Researcher: The target is the bacterial HTH-type transcriptional repressor NsrR: MRFITKDSDYAVRALVCIAKSRDFVSAREISAKTKIPLPFLRRILRKLAEENIIESKEGVSGGVRLKQNPHLIQLEKIVHIFQGDIKISDCLFRNKACPNRKTCTLRNKLKNIEKEIKKEFKKITIASLINNDYGGKNG

The starting binder is a nanobody: QVQLVESGGGLVQAGGSLRLSCAASGSDGGISWNGWYRQAPGKQRELVAAISSSGSTNYADSVKGRFTLSRDNAKNTVYLQMNSLKPEDTAVYYCNVLYDGSYWGQGTQVTVSS

A model of the two together, with the target as the first chain:
């Protein structure tokens, strides 16, 4: 089980790369820096633009840039866009609801864990993922 | 390498005003993204105000209508105008700027007495 899919992981890495640029950055430059294959990256960038997280500009000086402040772009939002809510409990009864859904103690405890994971993902922002390797200047 | 200098903090009575500034200096100049944070004793650091790429601002609910964030690109400086200050605004205020990395100011104390 993975909490974060490949699409979500790549989207976060692309956004961190984009956030380090002063203006528009080309998809080719993002692909080179992140090692995300260009076709895959273009699909991720299209989705991010549809969600109004980035904007694009055509032409020789074009590319993508953030439309939202990276201090406000939560990891939880990006994960939701690409994979929906994180689920822990569905696999045991995937095709049928548990017969005692409202009283299932295990399901209720797992739902509380899912809520705590979501809270932690809301605390992580794209800005918080930008590293300076020179002297530990992370916030 | 970007260096940030914060100023404008201090002691003020409730209902008063302070203006914080965060001036960026470095070889490239320019402020890409700003977020102002604050941290009260015993509490987690929280985002107070931020500027989008289009120049529009976003504020925490607790300060909306009282705080105004502005940017002077010619001076590479951002300002946080804090009006109608309350004792619960007491905290160390930190400027963050994202440029080619993440840069923090040293923090400036704001104390609001009743």
């Amino acid at each position: 089980m993975r909490f974060i899919t490949k699409d979500s992981d790549y989207a976060v890495r692309a956004l961190v790369c984009i956030a380090k640029s002063r203006d528009f950055v080309s998809a080719r430059e993002i692909s080179a820096k992140t090692k995300i294959p260009l076709p895959f990256l273009r699909r991720i960038l299209r989705k991010l633009a549809e969600e109004n997280i980035i904007e694009s500009k055509e032409g020789v000086s074009g590319g993508v840039r953030l439309k939202q402040n990276p201090h406000l772009i939560q990891l939880e939002k990006i994960v939701h866009i690409f994979q929906g809510d994180i689920k822990i409990s569905d696999c045991l009864f995937r095709n049928k609801a548990c017969p005692n859904r409202k009283t299932c103690t295990l399901r209720n405890k797992l739902k509380n864990i899912e809520k705590e994971i979501k809270k932690e993902f809301k605390k992580i922002t794209i800005a918080s993922l930008i590293n300076n390797d020179y002297g530990g200047k992370n916030g | 390498q970007v260096q940030l200098v914060e100023s404008g903090g201090g002691l003020v009575q409730a209902g008063g005003s302070l203006r914080l500034s965060c001036a960026a200096s470095g070889s490239d100049g320019g402020i890409s993204w700003n977020g102002w944070y604050r941290q009260a004793p015993g509490k987690q650091r929280e985002l107070v105000a931020a500027i989008s790429s289009s120049g529009s601002t976003n504020y925490a609910d607790s300060v909306k209508g009282r705080f105004t964030l502005s940017r002077d690109n010619a001076k590479n400086t951002v300002y946080l105008q804090m009006n109608s200050l309350k004792p619960e605004d007491t905290a160390v205020y930190y400027c963050n700027v994202l440029y080619d990395g993440s840069y923090w100011g040293q923090g400036t104390q704001v104390t609001v007495s009743s």

Where do they meet?

Modeller: Mainly along the target's Gln68 to Leu72 loop. Binder Trp33 lies against its first three residues, binder Tyr37, Leu47, Asn96 and Leu98 surround its His71, and CDR3 also reaches target Arg22 and Ile130. Numbering is sequential along each chain, not an antibody scheme. All structures and binding effects here are computed, with nothing measured.

Researcher: What does Ser32→Asn do? This CDR1 serine has no stable target contact.

Modeller: It is predicted to improve binding, so this mutant becomes the current lead. Asn32 brushes target Ser21 and Arg22, perhaps benefiting from its longer polar side chain.

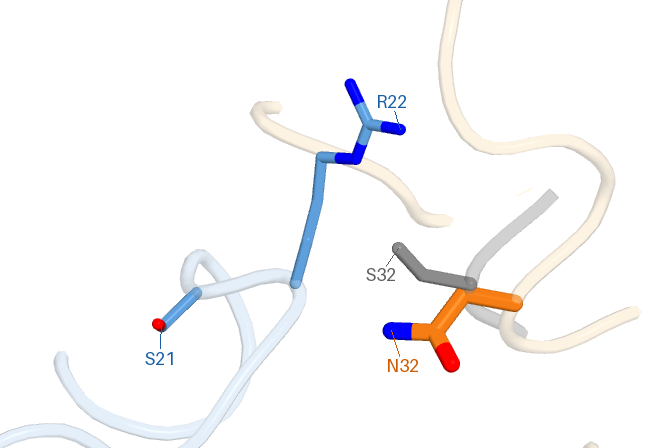
Ser32→Asn near target Ser21 and Arg22, with the old side chain gray, the new one orange and target residues blue. Here and below, any dashes link polar atoms that lie close in one sampled model; the text counts only contacts that most of the models share.

Researcher: And Ala50→Ile, where CDR2 rests against target Leu72?

Modeller: That is expected to reduce affinity sharply. Ile50 contacts target Asn69, His71 and Leu72, but the binder's backbone hydrogen bonds to the first two disappear. The branched side chain probably wedges the surfaces apart.

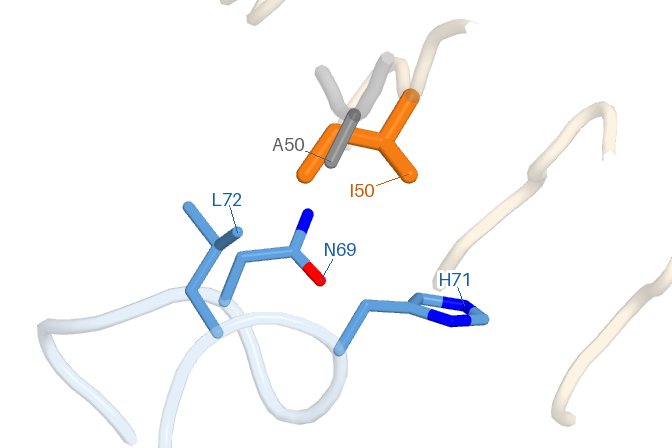
Ala50→Ile with target Asn69, His71 and Leu72.

Researcher: Ser27 in CDR1 has no lasting target partner. What about Ser27→Asp?

Modeller: The substitution is predicted to impair binding. Aspartate finds no partner either, so the contacts don't explain why.

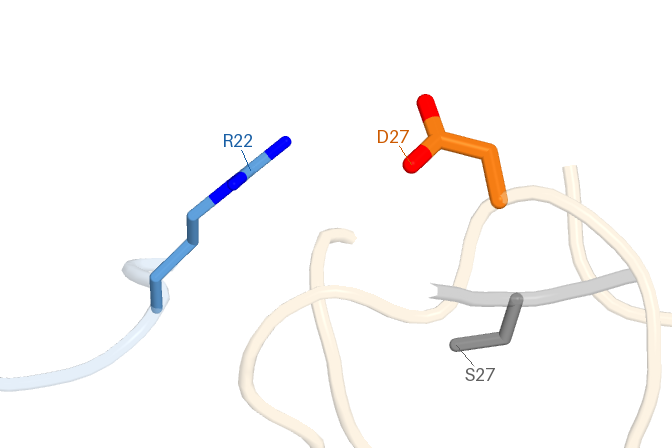
Ser27→Asp with target Arg22.

Researcher: Take Ser53→Arg with Ser102→Gly. Ser53 in CDR2 has no steady contact, while Ser102 in CDR3 touches target Ile130 and makes a backbone hydrogen bond to target Asn132.

Modeller: Together they are expected to enhance affinity, and both join the current lead. Arg53 sits near the like-charged target Arg22. Gly102 only grazes the target, but binder Asn96 and Trp104 now engage target Asn131. Glycine may let CDR3 settle differently, though neither substitution can be credited alone.

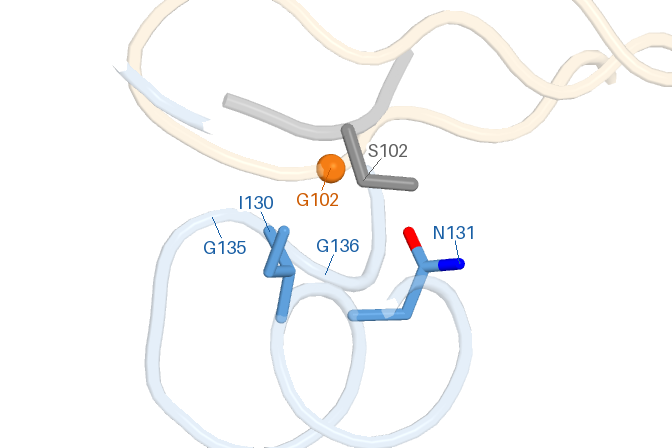
Ser102→Gly with target Ile130, Asn131 and Gly136.

Researcher: What follows from Ser52→Tyr in CDR2, where serine just reaches target Asn69?

Modeller: It is predicted to impair binding severely. The ring lies against target Gln68 and Asn69, while binder Trp33 loses its packing on Gln68 and binder Gly35 its hydrogen bond to target His71. Tyrosine seems to compete for occupied space.

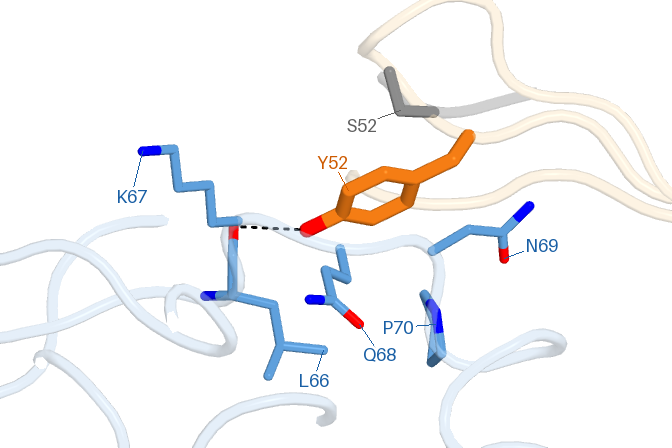
Ser52→Tyr beside target Leu66 through Pro70.

Researcher: In the current lead, CDR1's Asn34 lightly touches target Asn69 and His71. How does Asn34→Arg fare?

Modeller: It is expected to enhance affinity greatly and is carried forward. Arg34 itself makes no steady target contact. However, binder Asn32 gains hydrogen bonds to the backbone of target Arg22 and Leu66, and binder Trp33 also bonds to that Leu66 backbone. The benefit looks indirect, perhaps through repositioning CDR1.

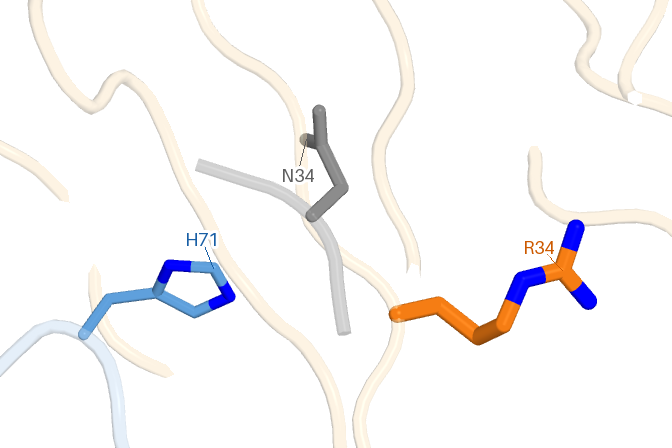
Asn34→Arg with target His71.

Researcher: Next door, Gly35 skims target His71. What about Gly35→Arg?

Modeller: That is predicted to impair binding. Arg35 forms a salt bridge with target Asp133, but other binder residues lose contacts with target Asn69, Leu72 and Asn131. Accommodating arginine apparently costs more than the bridge returns.

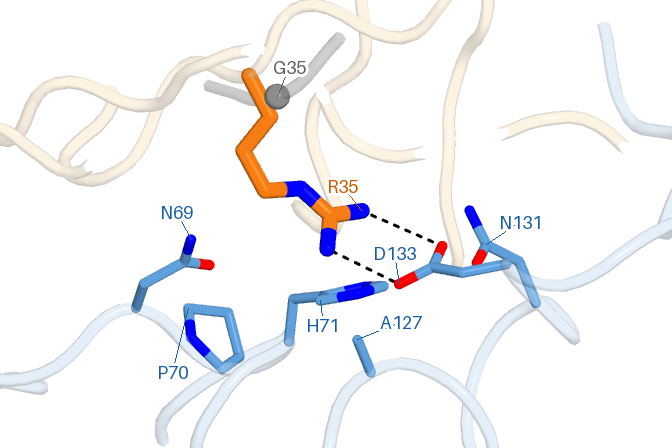
Gly35→Arg with target His71, Asn131 and Asp133.

Researcher: And Asn32→Leu, replacing the residue bonded to the backbone of target Arg22 and Leu66?

Modeller: Expect a large reduction in affinity. Leu32 loses both bonds, and neighbouring Trp33 loses its own hydrogen bonds to the target backbone. Leucine is similar in size but lacks the amide, suggesting that polarity matters here.

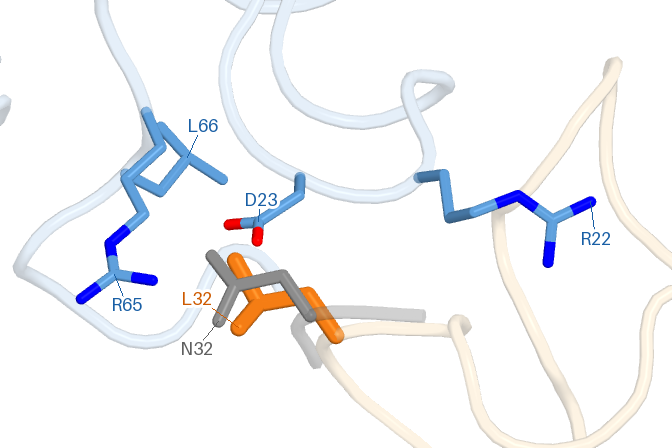
Asn32→Leu with target Arg22, Arg65 and Leu66.

Researcher: Ile31 in CDR1 grazes target Arg22. What does Ile31→Glu give?

Modeller: It is expected to reduce affinity. Despite the opposite charges, Glu31 forms no salt bridge and still only grazes that arginine. Binder Trp33 loses contact with target Lys67, which may contribute.

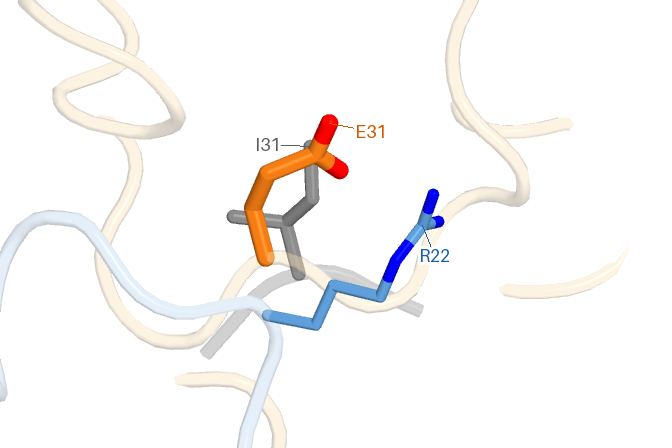
Ile31→Glu with target Arg22.

Researcher: Binder Arg53 now has a salt bridge to target Asp23, close to target Arg22. What if Arg53→Asp reverses the charge?

Modeller: The reversal is predicted to impair binding. Asp53 pairs with target Arg65 but sits near the negative Asp23, and binder Trp33 again leaves target Lys67. This mixed patch offers either charge both attraction and repulsion, and the balance seems to favor arginine.

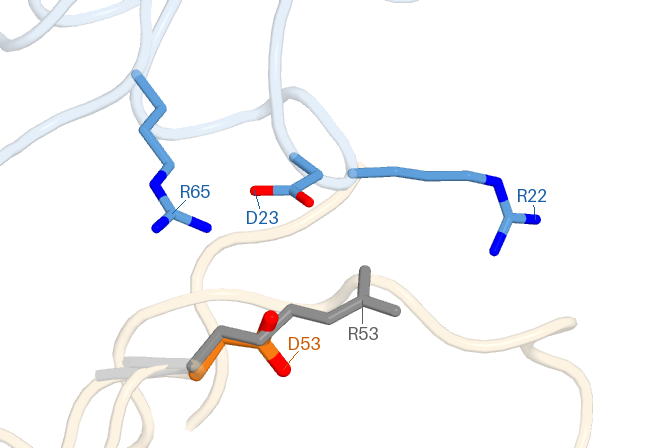
Arg53→Asp with target Arg22, Asp23 and Arg65.

Researcher: Consider Leu98→Lys in CDR3. The leucine nestles among target Ala19, Pro70, His71, Ala127 and Ile130.

Modeller: This mutant is expected to have far lower affinity. Lys98 holds no steady contact, and the binder shifts its pose. The largely nonpolar pocket probably cannot compensate for stripping water from a charged amine.

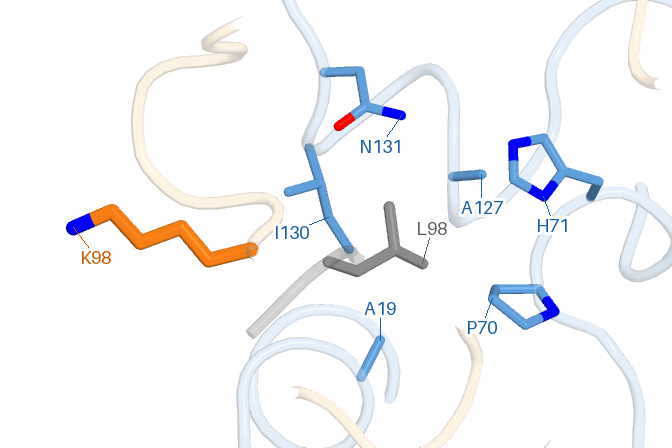
Leu98→Lys with target Ala19, Pro70, His71, Ala127 and Ile130.

Researcher: How about Ser54→Arg with Tyr103→Trp? Ser54 in CDR2 brushes target Arg65, and Tyr103 in CDR3 brushes target Lys137 to Gly139.

Modeller: Predicted binding is essentially unchanged, so the current lead stays. Arg54 forms a salt bridge with target Glu55 but approaches the positive target Lys67, while Trp103 rests on target Asn138 and Gly139. Gains and costs may cancel, or these peripheral contacts may matter little.

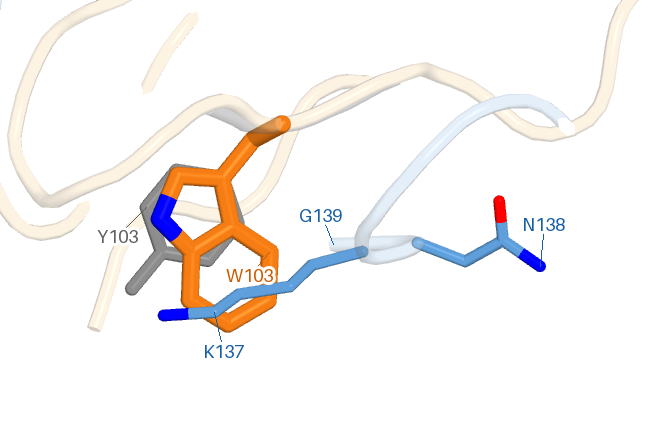
Tyr103→Trp with target Lys137, Asn138 and Gly139.

Researcher: And Asn32→Asp with Gly101→Asp? Asn32 bonds to target Arg22 and Leu66, while Gly101 in CDR3 just reaches target Lys20 and Ile130.

Modeller: The pair is predicted to impair binding badly, and no reliable pose emerges to show contacts. Aspartate cannot donate a side-chain hydrogen bond as asparagine does, and replacing glycine could strain CDR3, but either substitution might be responsible.

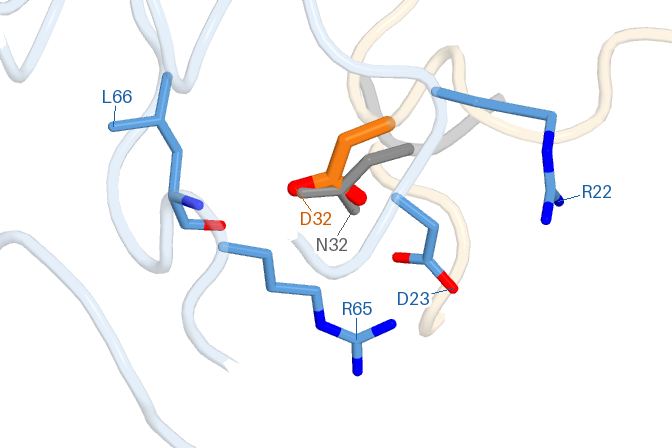
Asn32→Asp laid onto the current lead's pose, with target Arg22, Asp23, Arg65 and Leu66.

Researcher: What about Asn32→Ser, restoring the original residue opposite target Arg22 and Leu66?

Modeller: Reverting is expected to reduce affinity. Ser32 keeps the backbone-to-backbone bond with target Arg22 but lacks the one to Leu66, and binder Trp33 loses its hydrogen bonds too. Serine is probably too short to span both partners.

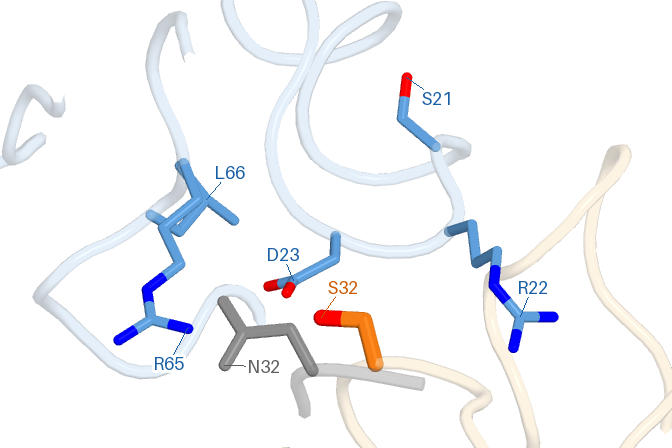
Asn32→Ser with target Arg22, Arg65 and Leu66.

Researcher: Asn96 in CDR3 hydrogen-bonds to target Asn131. How does Asn96→Trp compare?

Modeller: It is predicted to impair binding greatly. Trp96 trades that bond for packing against target His71, while binder Leu98 loses contact with target Ala19 and His71. The large ring likely crowds leucine's pocket.

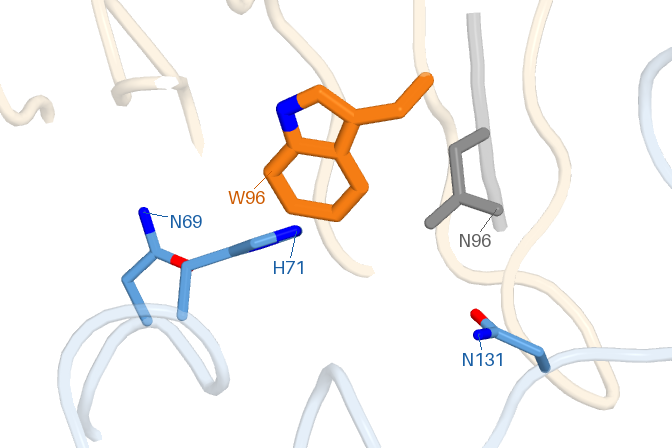
Asn96→Trp with target Asn69, His71 and Asn131.

Researcher: And Gly30→Ser in CDR1, where glycine's backbone bonds to target Arg22?

Modeller: Expected affinity stays about level, and the substitution is not kept. Ser30 makes the same bond, which presumably needs no particular side chain.

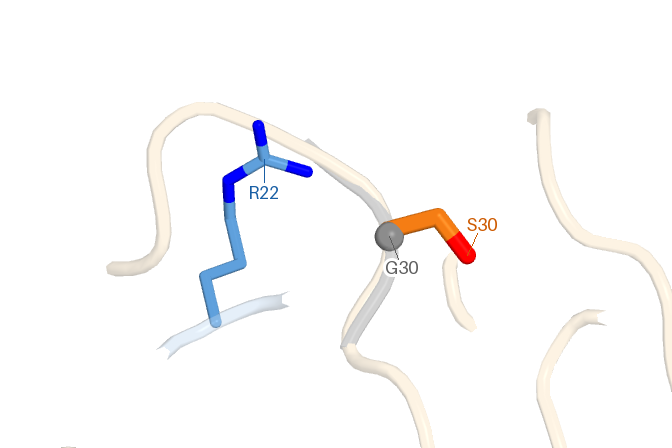
Gly30→Ser with target Arg22.

Researcher: What of Trp33→Tyr with Tyr99→Asp? Trp33 lies along target Lys67 to Pro70 and bonds to the backbone of target Leu66 and Gln68. Binder Tyr99 leans on target Ser21 and Arg22.

Modeller: Together they are expected to reduce affinity steeply. Tyr33 contacts target Leu66 and Pro70 without either hydrogen bond, Asp99 merely skims target Lys20 and Arg22, and binder Arg53 loses its salt bridge. Lost aromatic surface is a plausible cause, though the two effects cannot be separated.

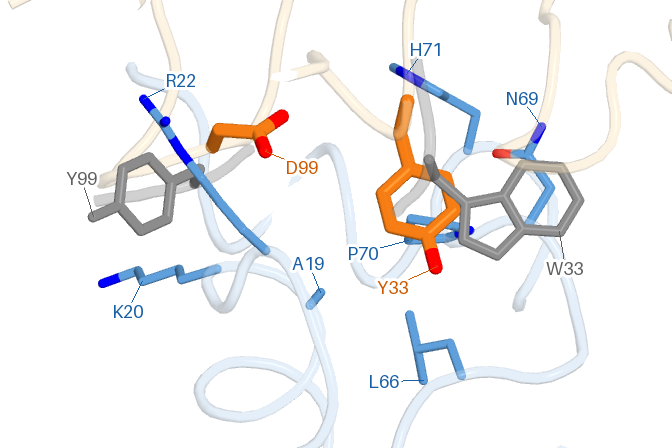
Trp33→Tyr and Tyr99→Asp with target Lys20, Arg22, Leu66 and Pro70.

Researcher: And Trp33→His alone, against that same target stretch from Leu66 to Pro70?

Modeller: It is predicted to impair binding. His33 keeps the bond to target Leu66 and the packing against Asn69 and Pro70, but loses Lys67 and Gln68, and binder Asn32's bonds rearrange. The smaller ring seems to do only part of tryptophan's job.

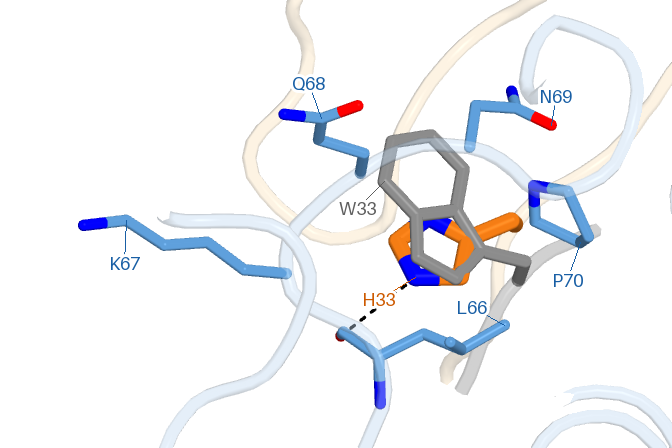
Trp33→His beside target Leu66 through Pro70.

Researcher: Which design comes out best overall?

Modeller: The one carrying Ser32→Asn, Asn34→Arg, Ser53→Arg and Ser102→Gly. It is predicted to bind far better than the starting nanobody, with a confidently modelled interface. Its sequence is: QVQLVESGGGLVQAGGSLRLSCAASGSDGGINWRGWYRQAPGKQRELVAAISRSGSTNYADSVKGRFTLSRDNAKNTVYLQMNSLKPEDTAVYYCNVLYDGGYWGQGTQVTVSS

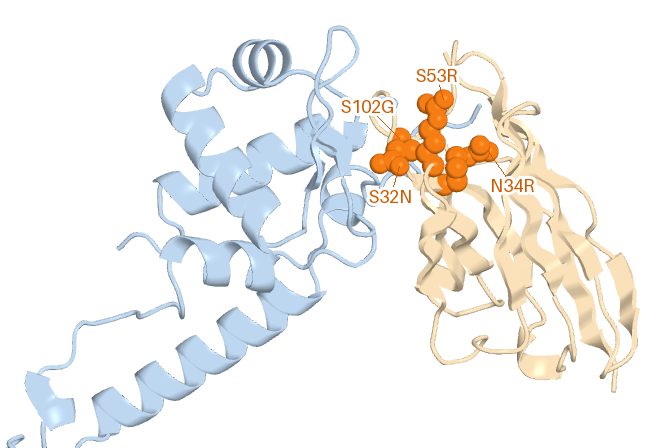
The final complex, with the target pale blue, the binder pale orange and side chains that differ from the start as orange spheres.

Researcher: So what does this target want from a binder?

Modeller: The predictions favor a CDR1 that hydrogen-bonds to the target's backbone, with an amide at binder position 32 and tryptophan's broad ring at 33. They favor arginine at 34, apparently for an indirect effect, and a nonpolar leucine at 98 in the pocket by target Pro70 and Ile130.

Around these, binder position 53 does better with arginine than aspartate, and 96 with a small polar residue than tryptophan. Gly102 is supported only alongside Arg53. Binder Tyr37, Leu47 and Asn58 hold target Asn69, His71 and Leu72, and binder Tyr99 covers target Ser21 and Arg22, though no mutant isolates their contributions.

The predictions disfavor bulky replacements at binder positions 35, 50, 52 and 96, lysine at 98, and acidic residues at 27 or 31. A new salt bridge or extra packing is not expected to help when it displaces the contacts already holding the target's loop.